User: The target is an archaeal DUF115 domain-containing protein: MIFNKTKFGKIWIDQNKYKHDIYLYPDGTIEKRDKSHSPRIGGHRSLSEWEINKILEQNPEIVIIGMGQSGVLPFTEKVEEILDKLDNRDDIEVIKGNTPDILDKTNNALTSGKKVAGIFHTTC

The starting antibody Fv is: VH: QVQLVQSGAEVKKPGSSVKVSCKASGYNFDNLYLSWVRQAPGQGLEYLGIIEPFFGTTNYNEKFKGRVTITADKSTSTAYMELSSLRSEDTAVYYCARANPVGSQNYYAIRVWGQGTMVTVSS VL: DVVMTQSPLSLPVTLGQPASISCRSSQSLVTSKGKNLLYWFQQRPGQSPRRLIYKVSNRSSGVPDRFSGSGSGTDFTLKISRVEAEDVGVYYCMQAIQSPTTFGQGTKLEIK

Here is the predicted structure of the unmutated complex.
């Protein structure tokens, strides 16, 4: 599996073009992001607690957060706390950044043999 | 758990350079932000700079810019700090430390420290 | 540079009594998202520093709950509710809001 590129509202993975935000699961499954649990912060759909808990269910060793093309993906205070706690553990890696800037790190993680999960915001 | 193991103590003459190594284990080296901090005998802590090994991006304390060089070797999971034009005031314990990005900016918070490397600069 | 000022610099305490260490910054440590980037470290004699508290009030893993942090903006406090012999050492505050990251002068905690 190779994350090839991203443009506003789009991400290319292997031979597939996705015109929406996606989840990556440790089993290699790609799923369309469900924003229905995401409250708005400053006019933008936030990353929800529901979404964080969803990608953690398969016990990933690496968690990837694509923040969008310009890193505008907002977090609630609770989600900020959850991510800070994950990032301060020694048994899990958290990789967070603008979605165009994290594709190489994502591909490196996918070749590591570790369980990788992620959320990839593709717009702002 | 991250472990940071540093090279041994060094005695240097004024005007020379020192290169301290920091080998990381227990975490993916490419995702470690590694900072360097020093402590002169009986003194407080002083930040030197940071490296992100994946891209090789560095940021230095302006006080040391021009004298300090921080590098990383991904193949050996080892970061290096080199300080040139040594003076007696550079006598200190030099620490490497794991840092984490905080927020979405170039803010980095230190969390885990190596054992330290004593560098003594004397005539 | 952000100047970090600790008080007191020397803190003799009786075992079992509380201790309080103040840290003041020359400018606000608050991000645009309302987070205070203030950290506390403990350095036991002959050891490297270890992180006690991140982002004002969050205890690092393995840090006893007798340690607590509070404050905001420019004024921060580390408290030890009941000092134990193993708490002897030097305590540092650190800011991560601006490069270069800077530390307080340190507070040496000793048992009377």
């Amino acid at each position: 599996m190779i994350f090839n590129k991203t443009k506003f509202g789009k991400i290319w993975i292997d031979q597939n073009k996705y015109k929406h935000d996606i989840y990556l699961y440790p089993d290699g499954t790609i799923e369309k992001r469900d924003k229905s649990h995401s409250p708005r912060i400053g006019g933008h759909r936030s990353l929800s607690e529901w979404e964080i808990n969803k990608i953690l269910e398969q016990n990933p060793e690496i968690v990837i957060i694509g923040m969008g093309q310009s890193g505008v993906l907002p977090f609630t205070e609770k989600v900020e706390e959850i991510l800070d706690k994950l990032d301060n553990r020694d048994d899990i890696e958290v990789i967070k950044g603008n979605t165009p800037d994290i594709l190489d790190k994502t591909n490196n993680a996918l070749t590591s043999g570790k369980k990788v999960a992620g959320i990839f915001h593709t717009t702002c | 758990q991250v472990q940071l193991v540093q090279s041994g103590a060094e005695v240097k003459k004024p005007g020379s350079s020192v290169k301290v190594s920091c080998k990381a284990s227990g975490y993916n080296f490419d995702n470690l932000y590694l900072s360097w901090v020093r402590q002169a005998p009986g003194q407080g802590l002083e930040y030197l700079g940071i490296i992100e090994p994946f891209f090789g991006t560095t940021n230095y304390n302006e006080k040391f810019k021009g004298r300090v060089t921080i590098t990383a070797d991904k193949s050996t999971s080892t970061a290096y700090m080199e300080l040139s034009s040594l003076r007696s005031e550079d006598t200190a314990v030099y620490y490497c430390a794991r840092a984490n990005p905080v927020g979405s900016q170039n803010y980095y918070a230190i969390r885990v420290w190596g054992q330290g490397t004593m560098v003594t600069v004397s005539s | 540079d952000v100047v970090m000022t600790q008080s007191p610099l020397s803190l003799p305490v009786t075992l079992g009594q509380p201790a309080s260490i103040s840290c003041r910054s020359s400018q606000s440590l608050v991000t645009s998202k309302g987070k205070n980037l203030l950290y506390w470290f403990q350095q036991r004699p002959g050891q490297s520093p270890r992180r006690l508290i991140y982002k004002v009030s969050n205890r690092s893993s393995g840090v006893p709950d007798r340690f607590s942090g509070s404050g905001s903006g420019t004024d921060f406090t580390l408290k030890i509710s009941r000092v134990e012999a193993e708490d002897v050492g030097v305590y540092y505050c650190m800011q991560a809001i601006q490069s270069p990251t800077t530390f307080g002068q340190g507070t040496k905690l000793e048992i009377k």

What is the site like?

Reply: It spans helices, loops and a strand running from target E93 to K96. Acidic residues such as E80, D84 and D87 accompany lysines and a few nonpolar side chains. All structures and binding outcomes here are computed predictions, not measurements. Numbering is sequential along each chain.

User: Is heavy-chain R98->N, at the base of CDR-H3, a downgrade from the parent sequence, meaning the best design so far?

Reply: Yes, a predicted downgrade. It removes a positive charge, but neither design docks reliably, so contacts cannot explain the loss.

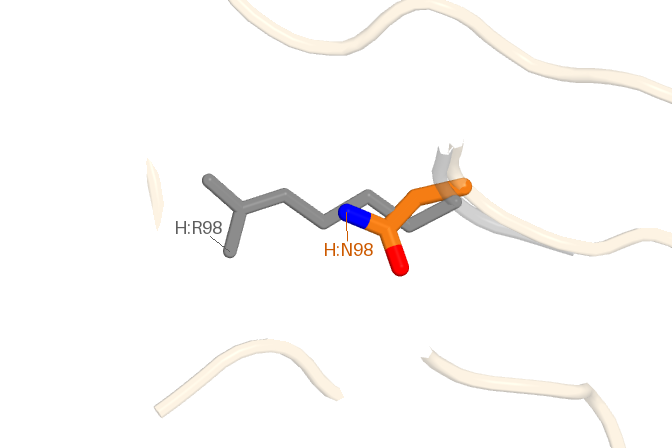
Heavy-chain R98->N, with the parent overlaid on the new pose, shows the old side chain in gray and the new in orange, while target residues, blue elsewhere, are too distant to draw. Here and below, any dashes link polar atoms that lie close in one sampled model; the text counts only contacts that most of the models share.

User: True or false: heavy-chain G26->L in CDR-H1 costs some binding.

Reply: True, binding is predicted to fall. Leucine may restrict a backbone that needs glycine's flexibility, though both poses are uncertain.

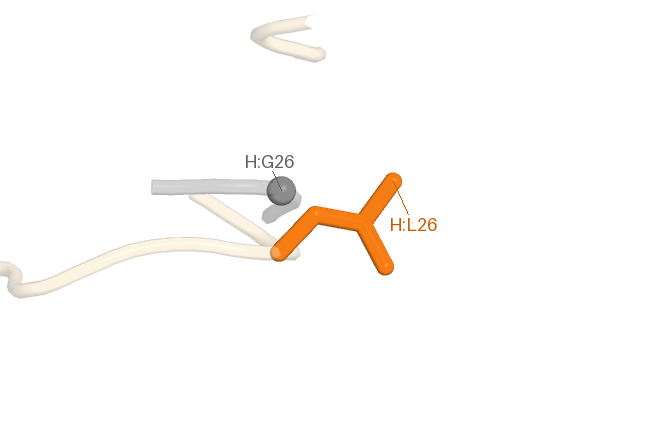
Heavy-chain G26->L, with no target residue near enough to draw.

User: Would heavy-chain F55->I in CDR-H2 plus heavy-chain N100->S in CDR-H3 improve our hit?

Reply: No, a predicted setback. Both side chains shrink, no dependable pose emerges, and their effects cannot be separated.

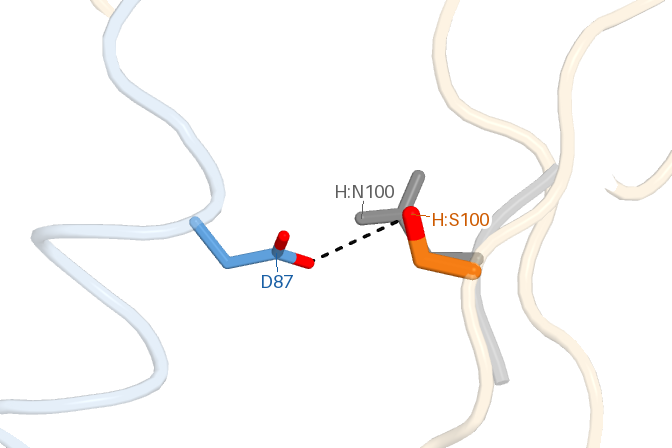
Heavy-chain N100->S with target D87.

User: True or false: the design with heavy-chain Y33->W in CDR-H1 binds less tightly than the parent sequence.

Reply: True, it is modelled as binding less tightly. The larger aromatic leaves the docking unresolved, and the cause is unclear.

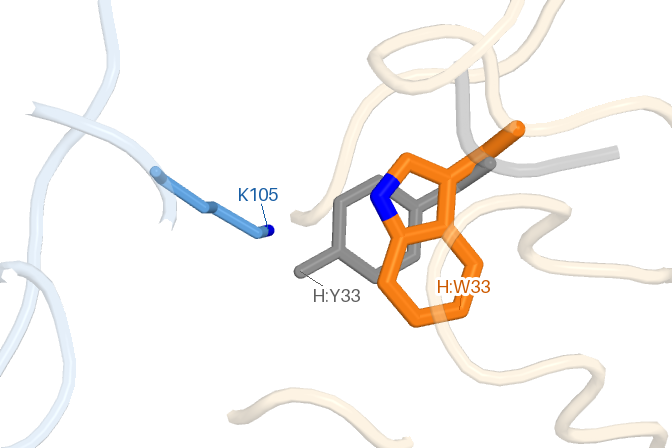
Heavy-chain Y33->W with target K105.

User: Would you keep or drop heavy-chain N31->P, also in CDR-H1?

Reply: Drop it; predicted binding suffers. Proline stiffens the backbone and removes hydrogen-bond donors, but there is no trustworthy pose to check that explanation against.

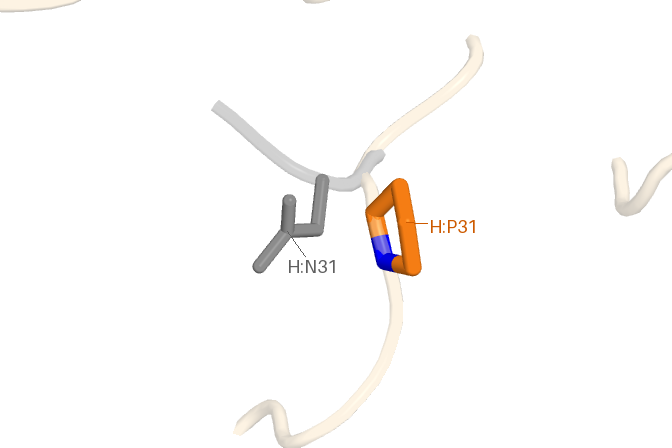
Heavy-chain N31->P, with the parent overlaid on the new pose and no target residue in range.

User: Should nearby heavy-chain N28->I count as a downgrade?

Reply: No, essentially a lateral move in the predictions. Placement on the target is uncertain with either the amide or the hydrocarbon, and the parent sequence stays.

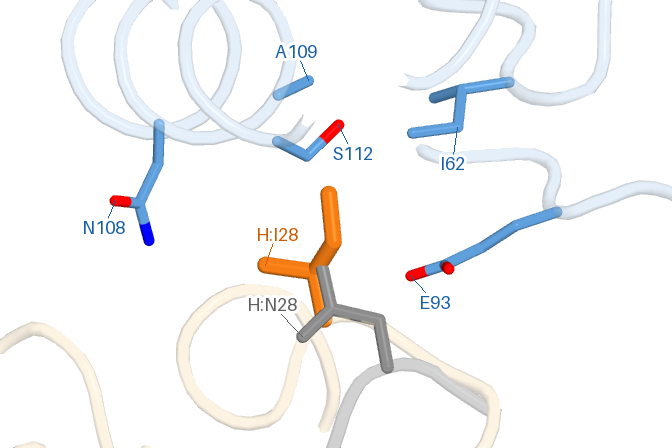
Heavy-chain N28->I with target I62, E93, N108, A109 and S112.

User: True or false: heavy-chain F54->Y in CDR-H2, together with light-chain Y54->R in the framework, sacrifices binding.

Reply: True, a loss is predicted. One adds a hydroxyl and the other trades a ring for a positive charge. With both changed and no settled pose, neither can be singled out.

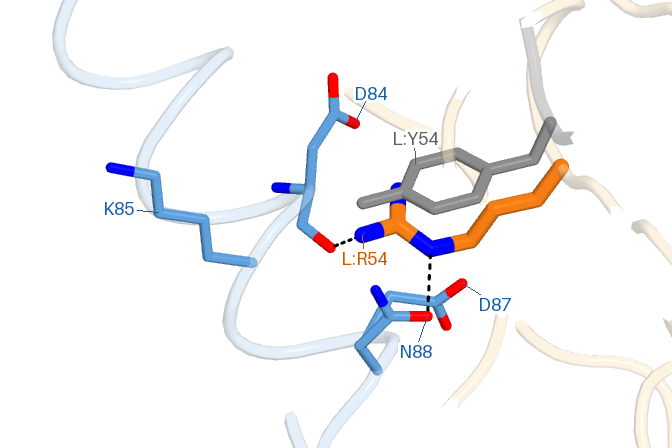
Light-chain Y54->R with target D84, K85, D87 and N88.

User: Would switching to heavy-chain R98->D improve our hit?

Reply: No, a computed setback, again without a reliable pose. Since asparagine and aspartate both do worse, arginine's length or charge may help support CDR-H3.

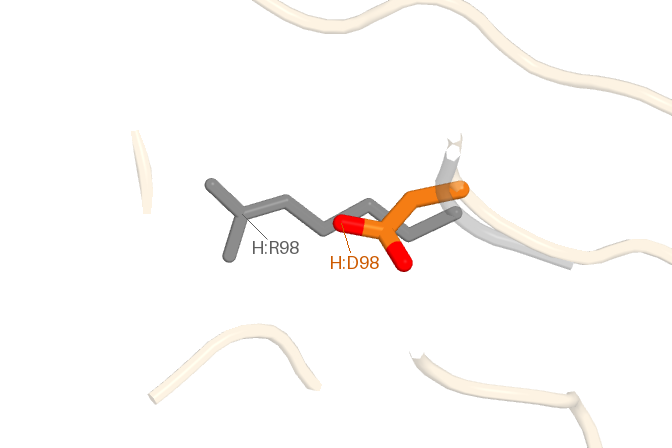
Heavy-chain R98->D, with the parent overlaid on the new pose and no target residue close by.

User: True or false: heavy-chain N31->L with light-chain K33->L, in CDR-H1 and CDR-L1, weakens binding.

Reply: False; predicted binding is tighter, and this becomes the parent sequence. A well-defined pose now appears. Heavy-chain L31 nestles against target I95, K105, N108 and A109, where nonpolar side chains and the lysine's hydrocarbon stem plausibly suit leucine. Light-chain L33 only grazes target E80. The contacts suggest a larger role for the heavy-chain change, but this design does not isolate it.

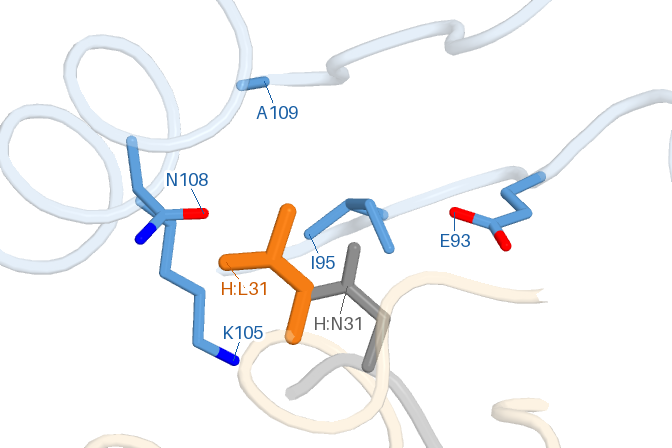
Heavy-chain N31->L with target E93, I95, K105, N108 and A109.

User: Would you keep or drop heavy-chain F55->Y in CDR-H2?

Reply: Keep it; predicted binding improves. Phenylalanine rests against target K105. Tyrosine preserves that contact and adds a hydrogen bond to the backbone of target D101, so its hydroxyl likely helps. Heavy-chain N100 also gains packing against target D87.

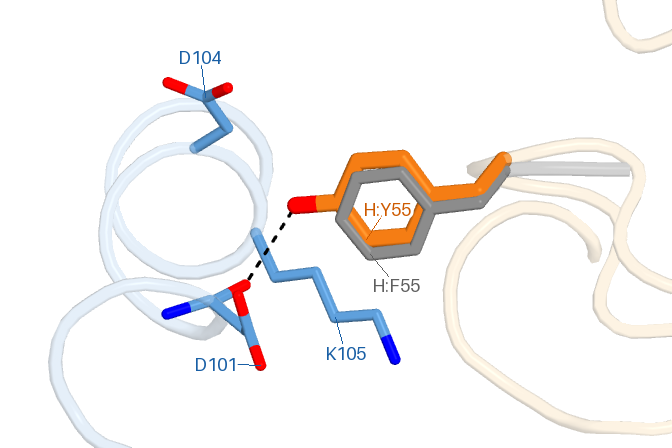
Heavy-chain F55->Y with target D101, D104 and K105.

User: Is heavy-chain V102->W in CDR-H3 a downgrade from that parent sequence?

Reply: Yes, a predicted downgrade. Valine brushes target K96, whereas tryptophan finds no stable partner and the pose shifts. Heavy-chain Y107 gains packing against target D87, but heavy-chain N100 loses its hydrogen bond and packing there, and heavy-chain Y55 comes away from target K105. The bulk seems to disturb the surrounding fit.

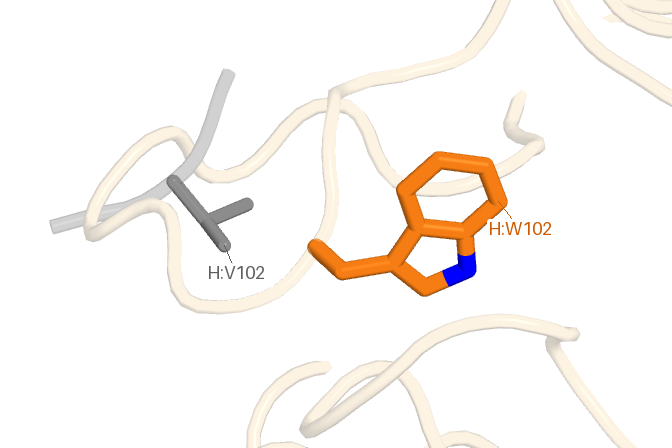
Heavy-chain V102->W, with the parent overlaid on the new pose and no target residue near enough to show.

User: True or false: heavy-chain P101->Q in the same loop costs some binding.

Reply: False; it gains predicted binding and carries forward. Proline only skims target V94 and K96. Glutamine lies against K96, hydrogen-bonds to it through its own backbone, and also bonds to the K96 backbone. Unlike proline, it has hydrogen-bond donors to offer the strand. This apparently outweighs losing the backbone bond from heavy-chain G103 to target K96 and the salt bridge from light-chain R51 to target D87.

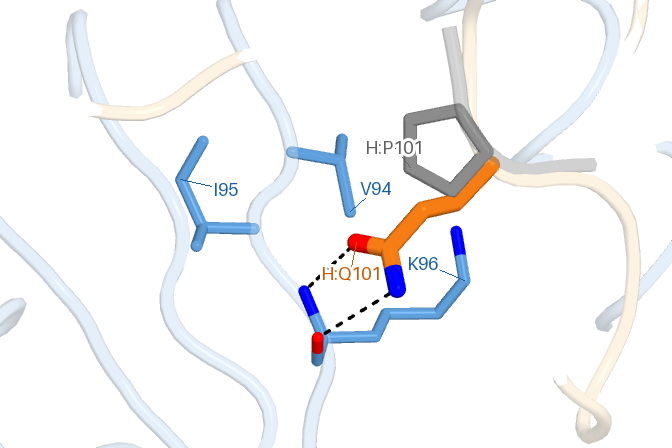
Heavy-chain P101->Q with target V94, I95 and K96.

User: Would swapping in heavy-chain L31->F in CDR-H1 improve our hit?

Reply: No, a modelled setback. Phenylalanine retains leucine's partners and also reaches target E93. However, heavy-chain L32 loses its packing against target E93 and I95, and heavy-chain Q101 loses its bond to the target K96 backbone. The ring may crowd its neighbor out.

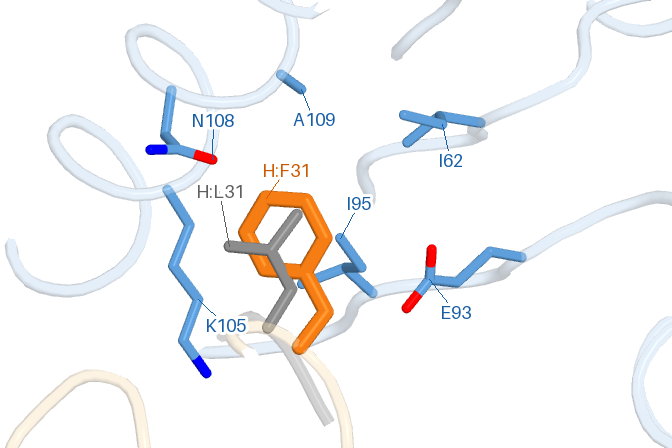
Heavy-chain L31->F with target I62, E93, I95, K105, N108 and A109.

User: True or false: the design with heavy-chain G103->L in CDR-H3 binds less tightly.

Reply: True, weaker binding is expected. Glycine lightly touches target F75, E80 and K96. Leucine makes a backbone hydrogen bond to target K96, but heavy-chain Q101 loses its bond to that residue's backbone, and light-chain K55 loses its salt bridge with target E80. Glycine probably permits a better loop shape.

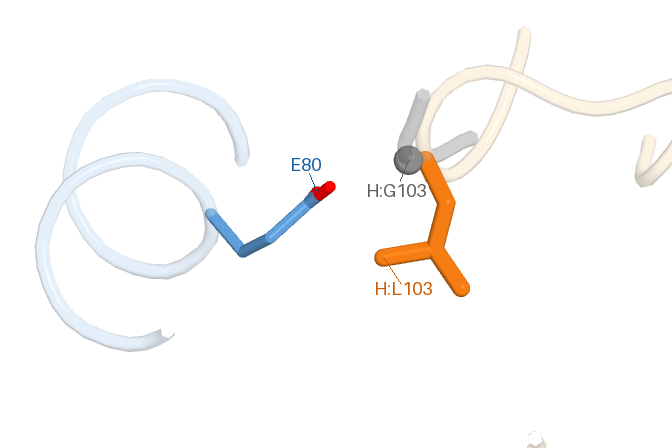
Heavy-chain G103->L with target E80.

User: Would you keep or drop heavy-chain L31->D?

Reply: Drop it; predicted binding suffers badly. Leucine sits against target I95, K105, N108 and A109, while with aspartate the complex no longer has a dependable pose. Burying a charge on this partly nonpolar patch is probably costly, even beside a lysine.

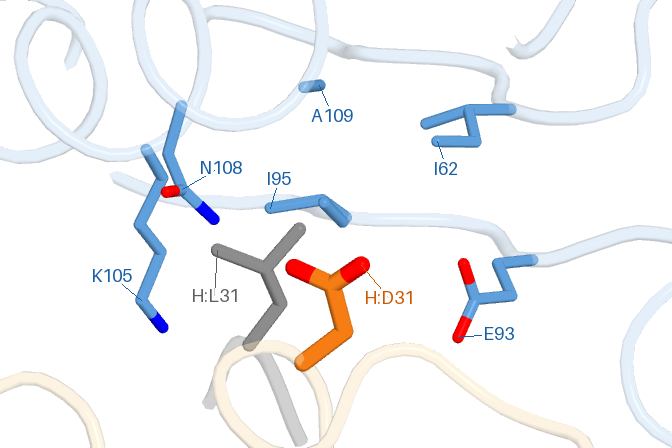
Heavy-chain L31->D with target I62, E93, I95, K105, N108 and A109.

User: Should heavy-chain L31->I be considered a downgrade?

Reply: Yes, a predicted downgrade. Isoleucine still meets target I95, K105 and N108, and adds a backbone hydrogen bond to K105. But it misses target A109, and heavy-chain Y55 loses its packing against target K105. Shape appears to matter alongside hydrophobicity, since isoleucine branches closer to the backbone.

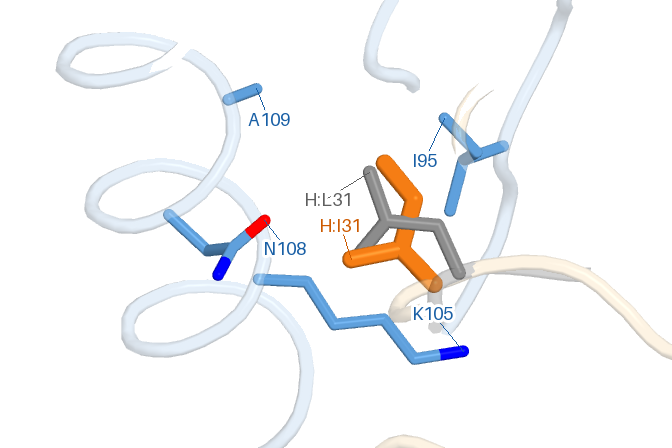
Heavy-chain L31->I with target I95, K105, N108 and A109.

User: True or false: light-chain S60->N in CDR-L2 costs the antibody some binding.

Reply: False; a gain is predicted, and the change is kept. Serine has no consistent target contact, whereas asparagine hydrogen-bonds to target N88, probably thanks to its longer reach. Heavy-chain N100 gains a bond to the target D87 backbone, while heavy-chain R111 loses one to the target N88 backbone.

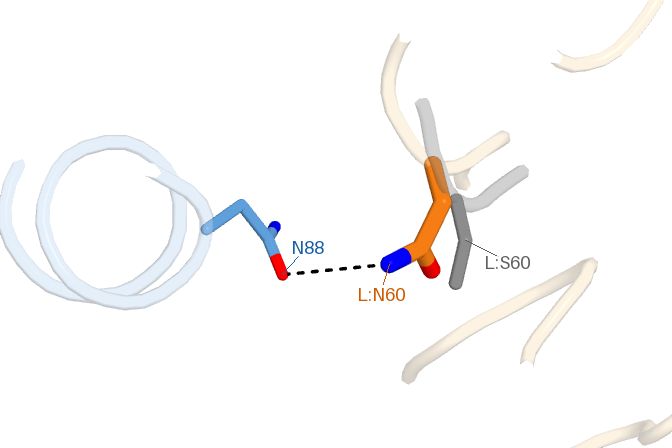
Light-chain S60->N with target N88.

User: Which design is best overall?

Reply: The one combining heavy-chain N31->L, F55->Y and P101->Q with light-chain K33->L and S60->N. It is predicted to bind far better than the start, with a confidently modelled interface.

Its sequence is: VH: QVQLVQSGAEVKKPGSSVKVSCKASGYNFDLLYLSWVRQAPGQGLEYLGIIEPFYGTTNYNEKFKGRVTITADKSTSTAYMELSSLRSEDTAVYYCARANQVGSQNYYAIRVWGQGTMVTVSS VL: DVVMTQSPLSLPVTLGQPASISCRSSQSLVTSLGKNLLYWFQQRPGQSPRRLIYKVSNRNSGVPDRFSGSGSGTDFTLKISRVEAEDVGVYYCMQAIQSPTTFGQGTKLEIK

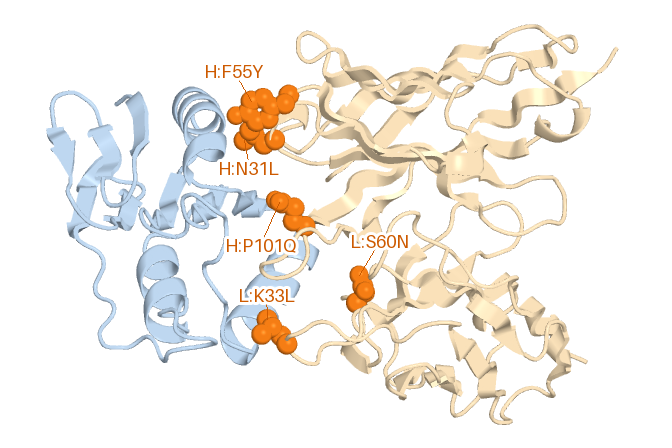
The whole final complex, with the target pale blue, the binder pale orange and side chains that differ from the start as orange spheres.

User: What does this target want from a binder?

Reply: The predictions favor leucine at heavy-chain 31, fitted against target I95, K105, N108 and A109. Around it, heavy-chain L32 and F54 add packing, and heavy-chain E52 pairs with target K105. They also favor polar groups that reach a partner: tyrosine at heavy-chain 55 for the target D101 backbone, glutamine at heavy-chain 101 for the target K96 backbone, and asparagine at light-chain 60 for target N88.

Positive side chains meet the acidic surface in the model, though these positions are not varied: light-chain K35 pairs with target E77, light-chain K55 with target E80 and D84, and heavy-chain R111 with target D90.

The predictions disfavor aspartate at heavy-chain 31 most strongly, and also proline, phenylalanine or isoleucine there. They likewise argue against bulky replacements at heavy-chain 26, 33, 102 and 103, and against asparagine or aspartate in place of heavy-chain R98. An added contact is worth having only if it outweighs those it displaces.